# Designing a minibinder for a Nitrososphaerota PepSY domain-containing protein

The target is a PepSY domain-containing protein from unclassified Nitrososphaerota.

Target sequence: MVARGTIEATQAEEIAIKFLRQHYSVIKAEKSVLGDGERVWMIDVLASSFDNQKKIEVKVNARTGMIVEWH

Starting binder: TKKKIITKILQLLQSGGKDRKKILKDLAGEISADATEDPSRSQFILSLDSLLDYLEENGGDDDISAEEFQELVTEFIENNREFLEAS

Predicted complex (target, then binder):
């Protein structure tokens, strides 16, 4: 059984931004919180699409960097 | 097609890890041929890249148990159900 470690907030932010900038103009990452028992990075990103700004939350698995969900 | 993608995922679950990197790379190839241009596809691709990076960083087949590998693939499928079930 081998496990390495958890990814850092900056790595989770990079994953979230890389995902979102394919579909939005990313303005900034506003908040990064390690939640769900320290298993999931919750990354809040301010982004725009056309004329509208919105905050999008991207949940990133803190061990693997896989995107869990986003809204 | 999405059936080819699902078949590759089932092969990952059955392989026990020996061919997992090859199967994951083949899966990436099947996704590149998919013309879907929506966020669920981007989520799938980036999650696959993260999974491949995790497997490479944590060593080869001997460093990750078959049970852990199965859990990782199961989580990957659950996180990407929307893309995999779209038709």
């Amino acid at each position: 059984m081998v496990a390495r470690g958890t990814i850092e907030a900056t790595q989770a932010e990079e994953i979230a931004i890389k995902f979102l900038r394919q579909h939005y103009s990313v303005i900034k990452a506003e908040k990064s919180v390690l939640g769900d028992g320290e298993r999931v990075w919750m990354i809040d990103v301010l982004a725009s699409s056309f004329d509208n700004q919105k905050k999008i939350e991207v949940k990133v698995n803190a061990r693997t960097g896989m995107i869990v969900e986003w809204h | 097609t999405k059936k080819k993608i699902i078949t590759k995922i089932l092969q990952l679950l059955q392989s026990g890890g020996k061919d997992r990197k090859k199967i994951l790379k083949d899966l990436a190839g099947e996704i590149s041929a998919d013309a879907t241009e929506d966020p669920s596809r981007s989520q799938f691709i980036l999650s696959l890249d993260s999974l491949l990076d995790y497997l490479e960083e944590n060593g080869g087949d001997d460093d990750i148990s078959a049970e852990e590998f199965q859990e990782l693939v199961t989580e990957f499928i659950e996180n990407n159900r929307e893309f995999l079930e779209a038709s």

All structures and binding effects here are computed rather than measured.

## Helices 3 and 4

If I introduce L46K+S50N, does binding go down?

Prediction: Yes, it drops sharply. In binder helix 3, L46 lies against target K18, F19 and I67, while S50 hydrogen-bonds to the backbone of target G65. The variant cannot be placed reliably. A charge in a greasy site or crowding near the backbone could be responsible.

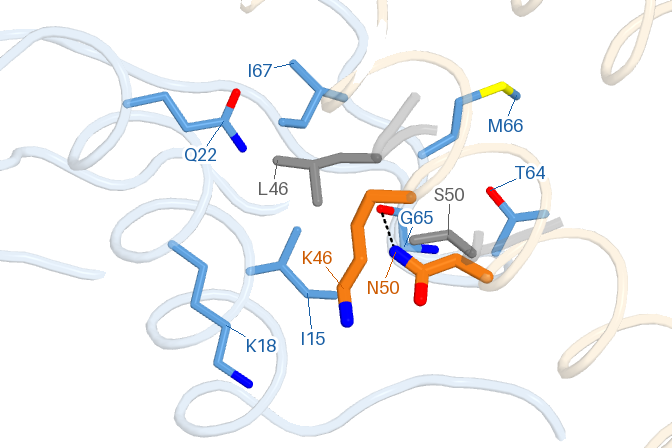
L46K+S50N near target K18, G65 and I67, with old side chains gray, new ones orange and target residues blue. Throughout, dashed lines are the polar contacts of just the one model drawn; the discussion ignores those that don't recur across predictions.

Can the L72N+E75K variant out-bind the running best?

Prediction: No, it falls far short. In binder helix 4, L72 only grazes the target, while E75 hydrogen-bonds to target N61 and touches M66. No dependable binding arrangement remains. Losing leucine may loosen the binder's core, and lysine may repel target R63.

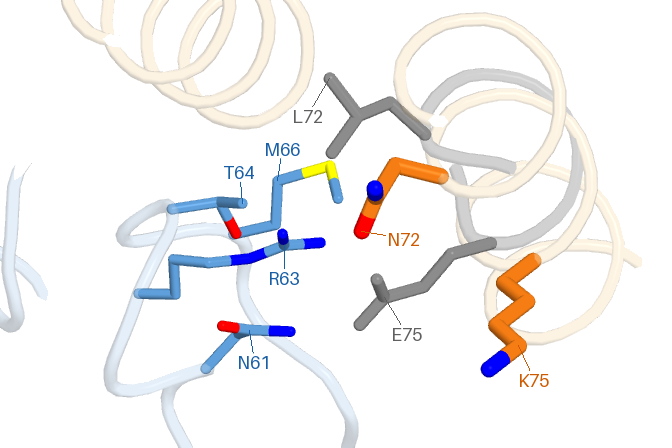
L72N+E75K laid onto the earlier pose, near target N61, R63 and M66.

Should S42H+N79P be considered a gain-of-binding variant?

Prediction: No, it loses heavily. Binder S42 hydrogen-bonds to target Q22 and H23, and binder N79 rests against target V68. The variant's placement is uncertain. Histidine may be too bulky, and proline can disrupt helix 4.

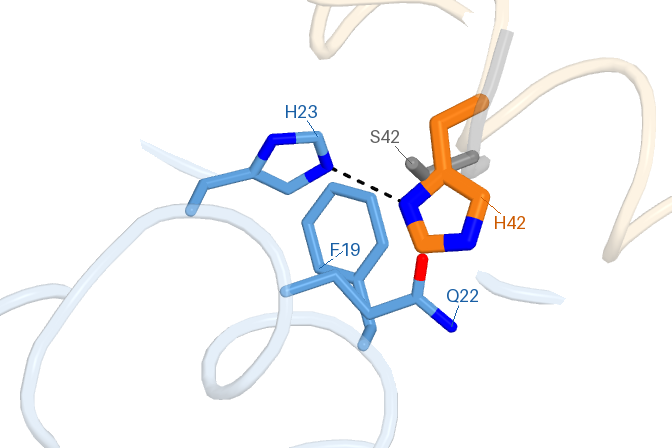
S42H beside target F19, Q22 and H23.

## Along helix 3

What happens to binding if we go with S47E?

Prediction: It gets much weaker. Binder S47 touches target M66 and hydrogen-bonds to the I67 backbone. With glutamate, no convincing complex forms, perhaps because a longer, charged side chain is costly to bury there.

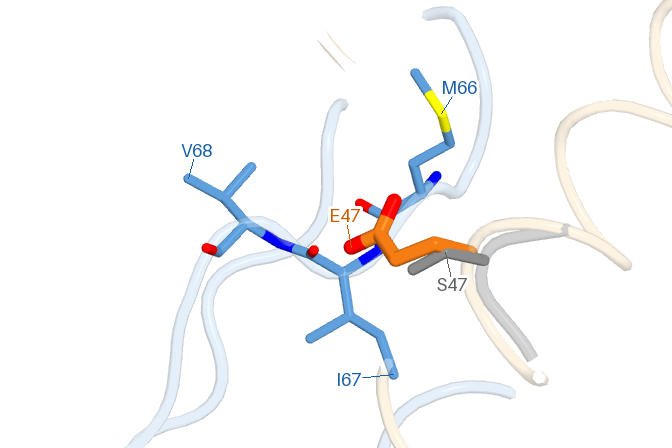
S47E laid onto the earlier pose, near target M66, I67 and V68.

If I introduce S47N, does binding go down?

Prediction: No, it goes up. Binder N47 keeps serine's backbone hydrogen bond and its contact with target M66, and also nestles against I67. A neutral amide seems to fill the space better while still satisfying the backbone. S47N is carried forward in the running best.

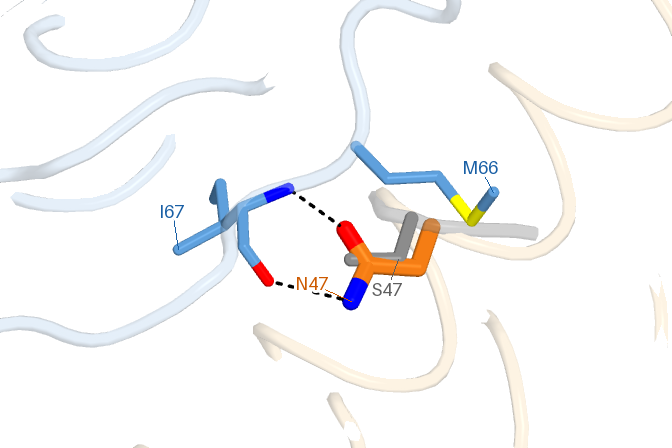
S47N beside target M66 and I67.

Can S42Y+L46Y out-bind the running best?

Prediction: No, it falls well behind. Binder S42 and L46 both meet F19 on the target's helix. With tyrosines there, the binder finds no reliable position, suggesting too little room for one or both rings.

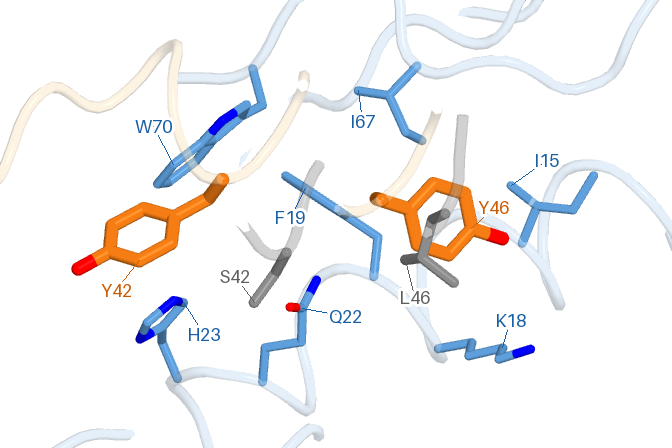
S42Y+L46Y near target K18, F19, Q22 and H23.

Should L46F+I64L count as a gain-of-binding variant?

Prediction: No, it loses binding. Binder F46 keeps leucine's partners and reaches target I15, while loop position 64 gives up a faint touch on target R4. Binder Q43 and E75 gain interactions, but P39 and S42 lose contact with target F19, and P39 also with target H23. The larger ring may nudge the start of helix 3 away.

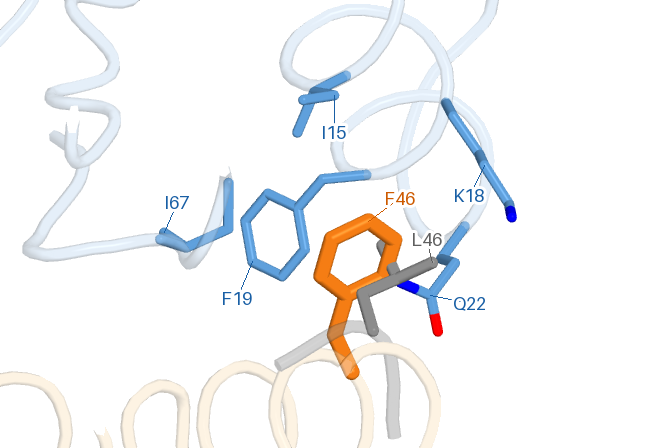
L46F among target I15, K18, F19 and I67.

What happens to binding with Q43S?

Prediction: It weakens greatly. Binder Q43 hydrogen-bonds to target W70 and the I67 backbone. Serine touches target F19 and W70 but makes neither bond, probably for lack of reach. Binder S42 also loses its bond to target Q22.

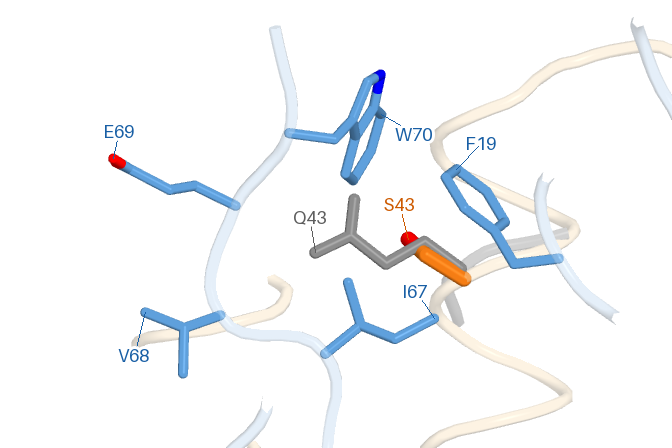
Q43S near target F19, I67 and W70.

If I introduce Q43I+N58L, does binding go down?

Prediction: Yes, it drops. Binder I43 sits against target F19, I67 and W70 without glutamine's hydrogen bonds. Binder L58 settles against target R4, which asparagine only brushes, but binder L46, N47 and Y54 lose contacts. Hydrophobic contact apparently cannot replace those bonds, although neither substitution is tested alone.

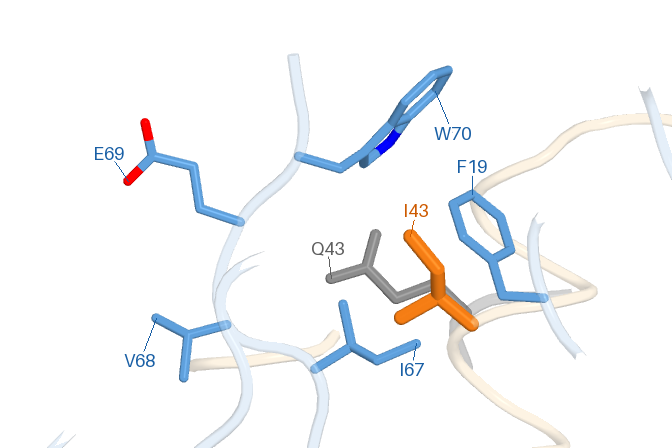
Q43I near target F19, I67 and W70.

## Around the target's M66 loop

Can N47L+L72F out-bind the running best?

Prediction: No, it is far weaker. The leucine side chain cannot make binder N47's bond to the target I67 backbone, and phenylalanine adds bulk where binder L72 scarcely reaches the target. Either could explain why no trustworthy complex emerges.

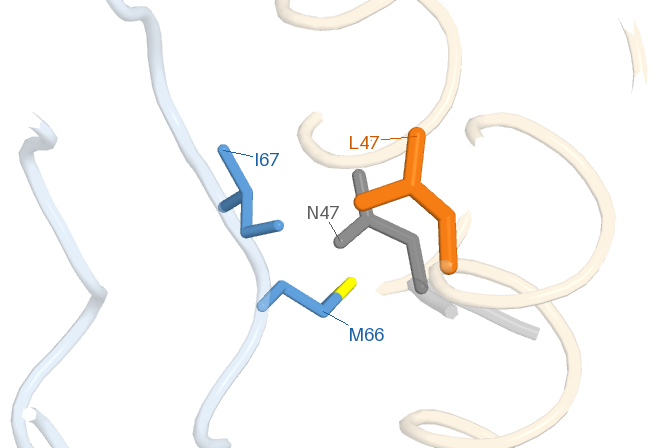
N47L laid onto the earlier pose, beside target M66 and I67.

Should S50W+D63N be considered a gain-of-binding variant?

Prediction: No, the loss is large. Binder S50 fits against target G65 and M66, whereas binder loop residue D63 has no lasting target contact. The variant has no clear binding position. Tryptophan overfilling the serine site seems the likelier cause.

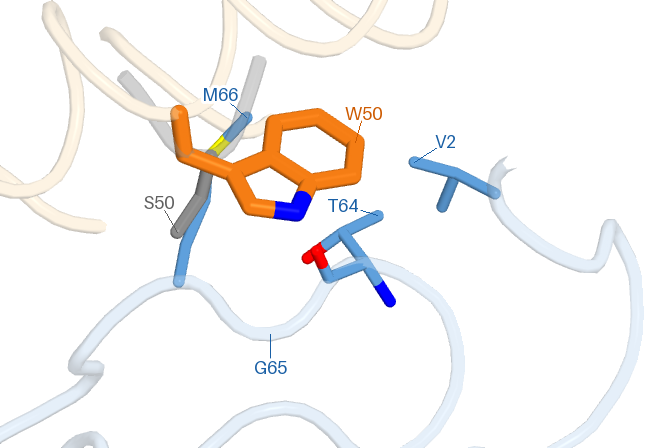
S50W near target T64, G65 and M66.

What happens to binding if we go with D63S+F76Y?

Prediction: It gets weaker. Binder position 63 still has no steady partner, Y76 in helix 4 touches target M66 as phenylalanine does, and binder Q43 gains contact with target F19. These contacts do not explain the loss, though burying tyrosine's hydroxyl might.

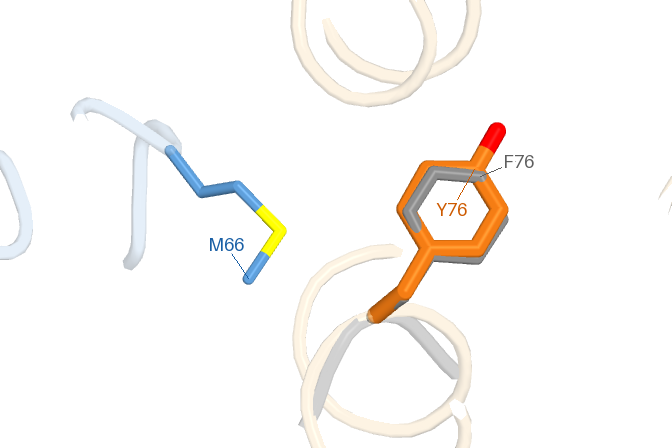
F76Y beside target M66.

If I introduce E75T, does binding go down?

Prediction: No, it holds about steady. Threonine gives up binder E75's hydrogen bond to target N61 and its contact with M66, so both appear dispensable. The running best keeps E75.

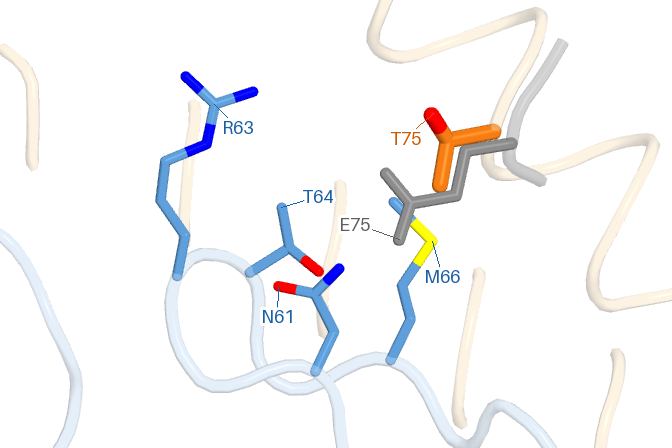
E75T near target N61, R63 and M66.

Can D63G+F76L out-bind the running best?

Prediction: Yes, it can. Binder L76 still meets target M66, now joined by binder L51, and binder Q43 reaches target F19. Leucine may let the helices settle around the methionine, while glycine, with no steady target contact, may relax the binder's loop. Their contributions cannot be separated, and both are carried forward.

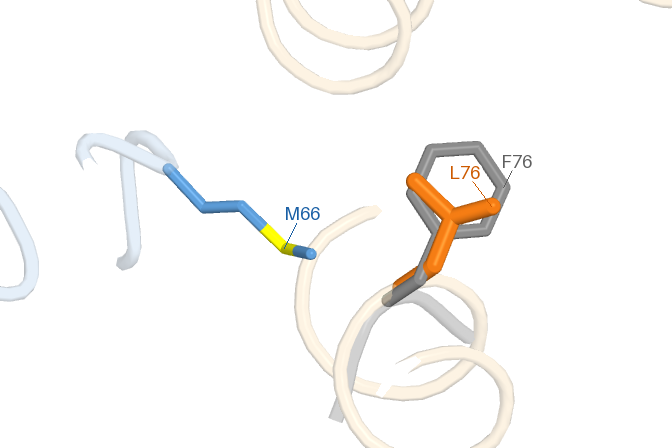
F76L beside target M66.

## Helix 3 and the target's aromatic patch

Should L46Y+N47W count as a gain-of-binding variant?

Prediction: No, binding falls steeply. Binder L46 lies against target F19 and I67, and binder N47 bonds to that isoleucine's backbone. The variant cannot be positioned with confidence. The rings probably crowd the interface, and tryptophan may also forfeit the bond.

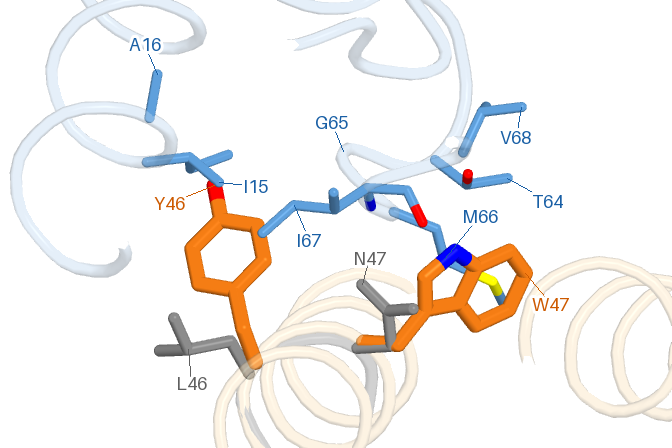
L46Y+N47W laid onto the earlier pose, near target I15, M66 and I67.

What happens to binding with T1S+P39M?

Prediction: It improves. Early in helix 3, binder M39 retains proline's contacts with target F19, H23 and W70 and extends to Y24. Binder position 1 has no stable target contact before or after, so flexible methionine fitting among the rings is the likelier contributor. Both substitutions are kept.

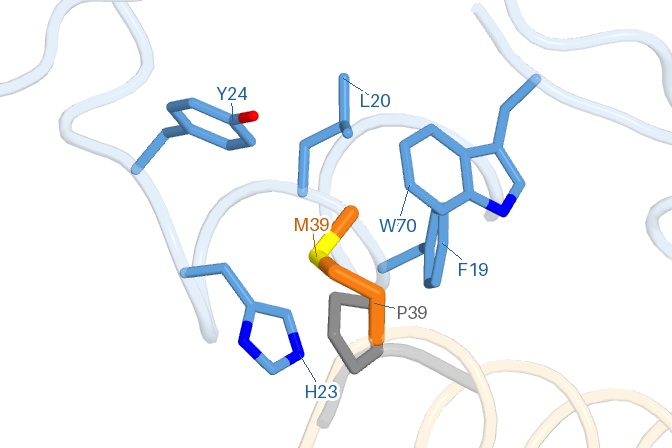
P39M among target F19, H23, Y24 and W70.

## The whole interface

The best design overall carries T1S+P39M+S47N+D63G+F76L. It is predicted to bind far better than the start, with a confidently modelled interface.

Final binder: SKKKIITKILQLLQSGGKDRKKILKDLAGEISADATEDMSRSQFILNLDSLLDYLEENGGDDGISAEEFQELVTELIENNREFLEAS

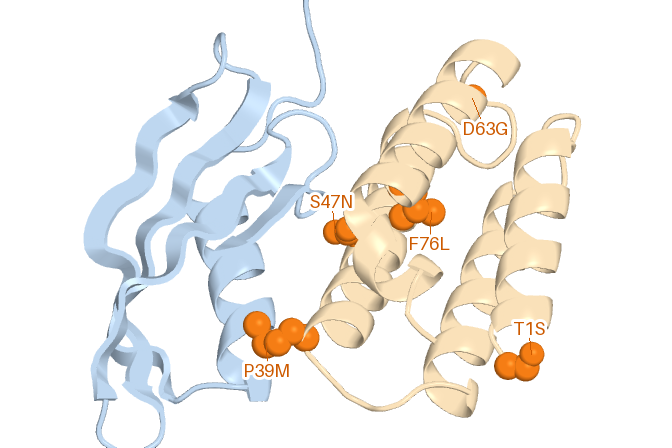
The final complex, with the target pale blue, the binder pale orange and side chains that differ from the start as orange spheres.

What does this target want from a binder?

The predictions favor an interface carried by binder helix 3. They favor methionine at 39 against the target's aromatic patch, glutamine at 43 bonding to target W70 and the I67 backbone, and asparagine at 47 bonding to that same backbone. Leucine at 46 and small serines at 42 and 50 look worth keeping, though their replacements appear only in paired substitutions. On binder helix 4, leucine at 76 against target M66 is favored together with loop glycine 63, while position 75 tolerates threonine.

The predictions argue against bulky rings at binder positions 42, 46, 47 and 50, charges at 46 or 47, and side chains that give up hydrogen bonds to the target's backbone.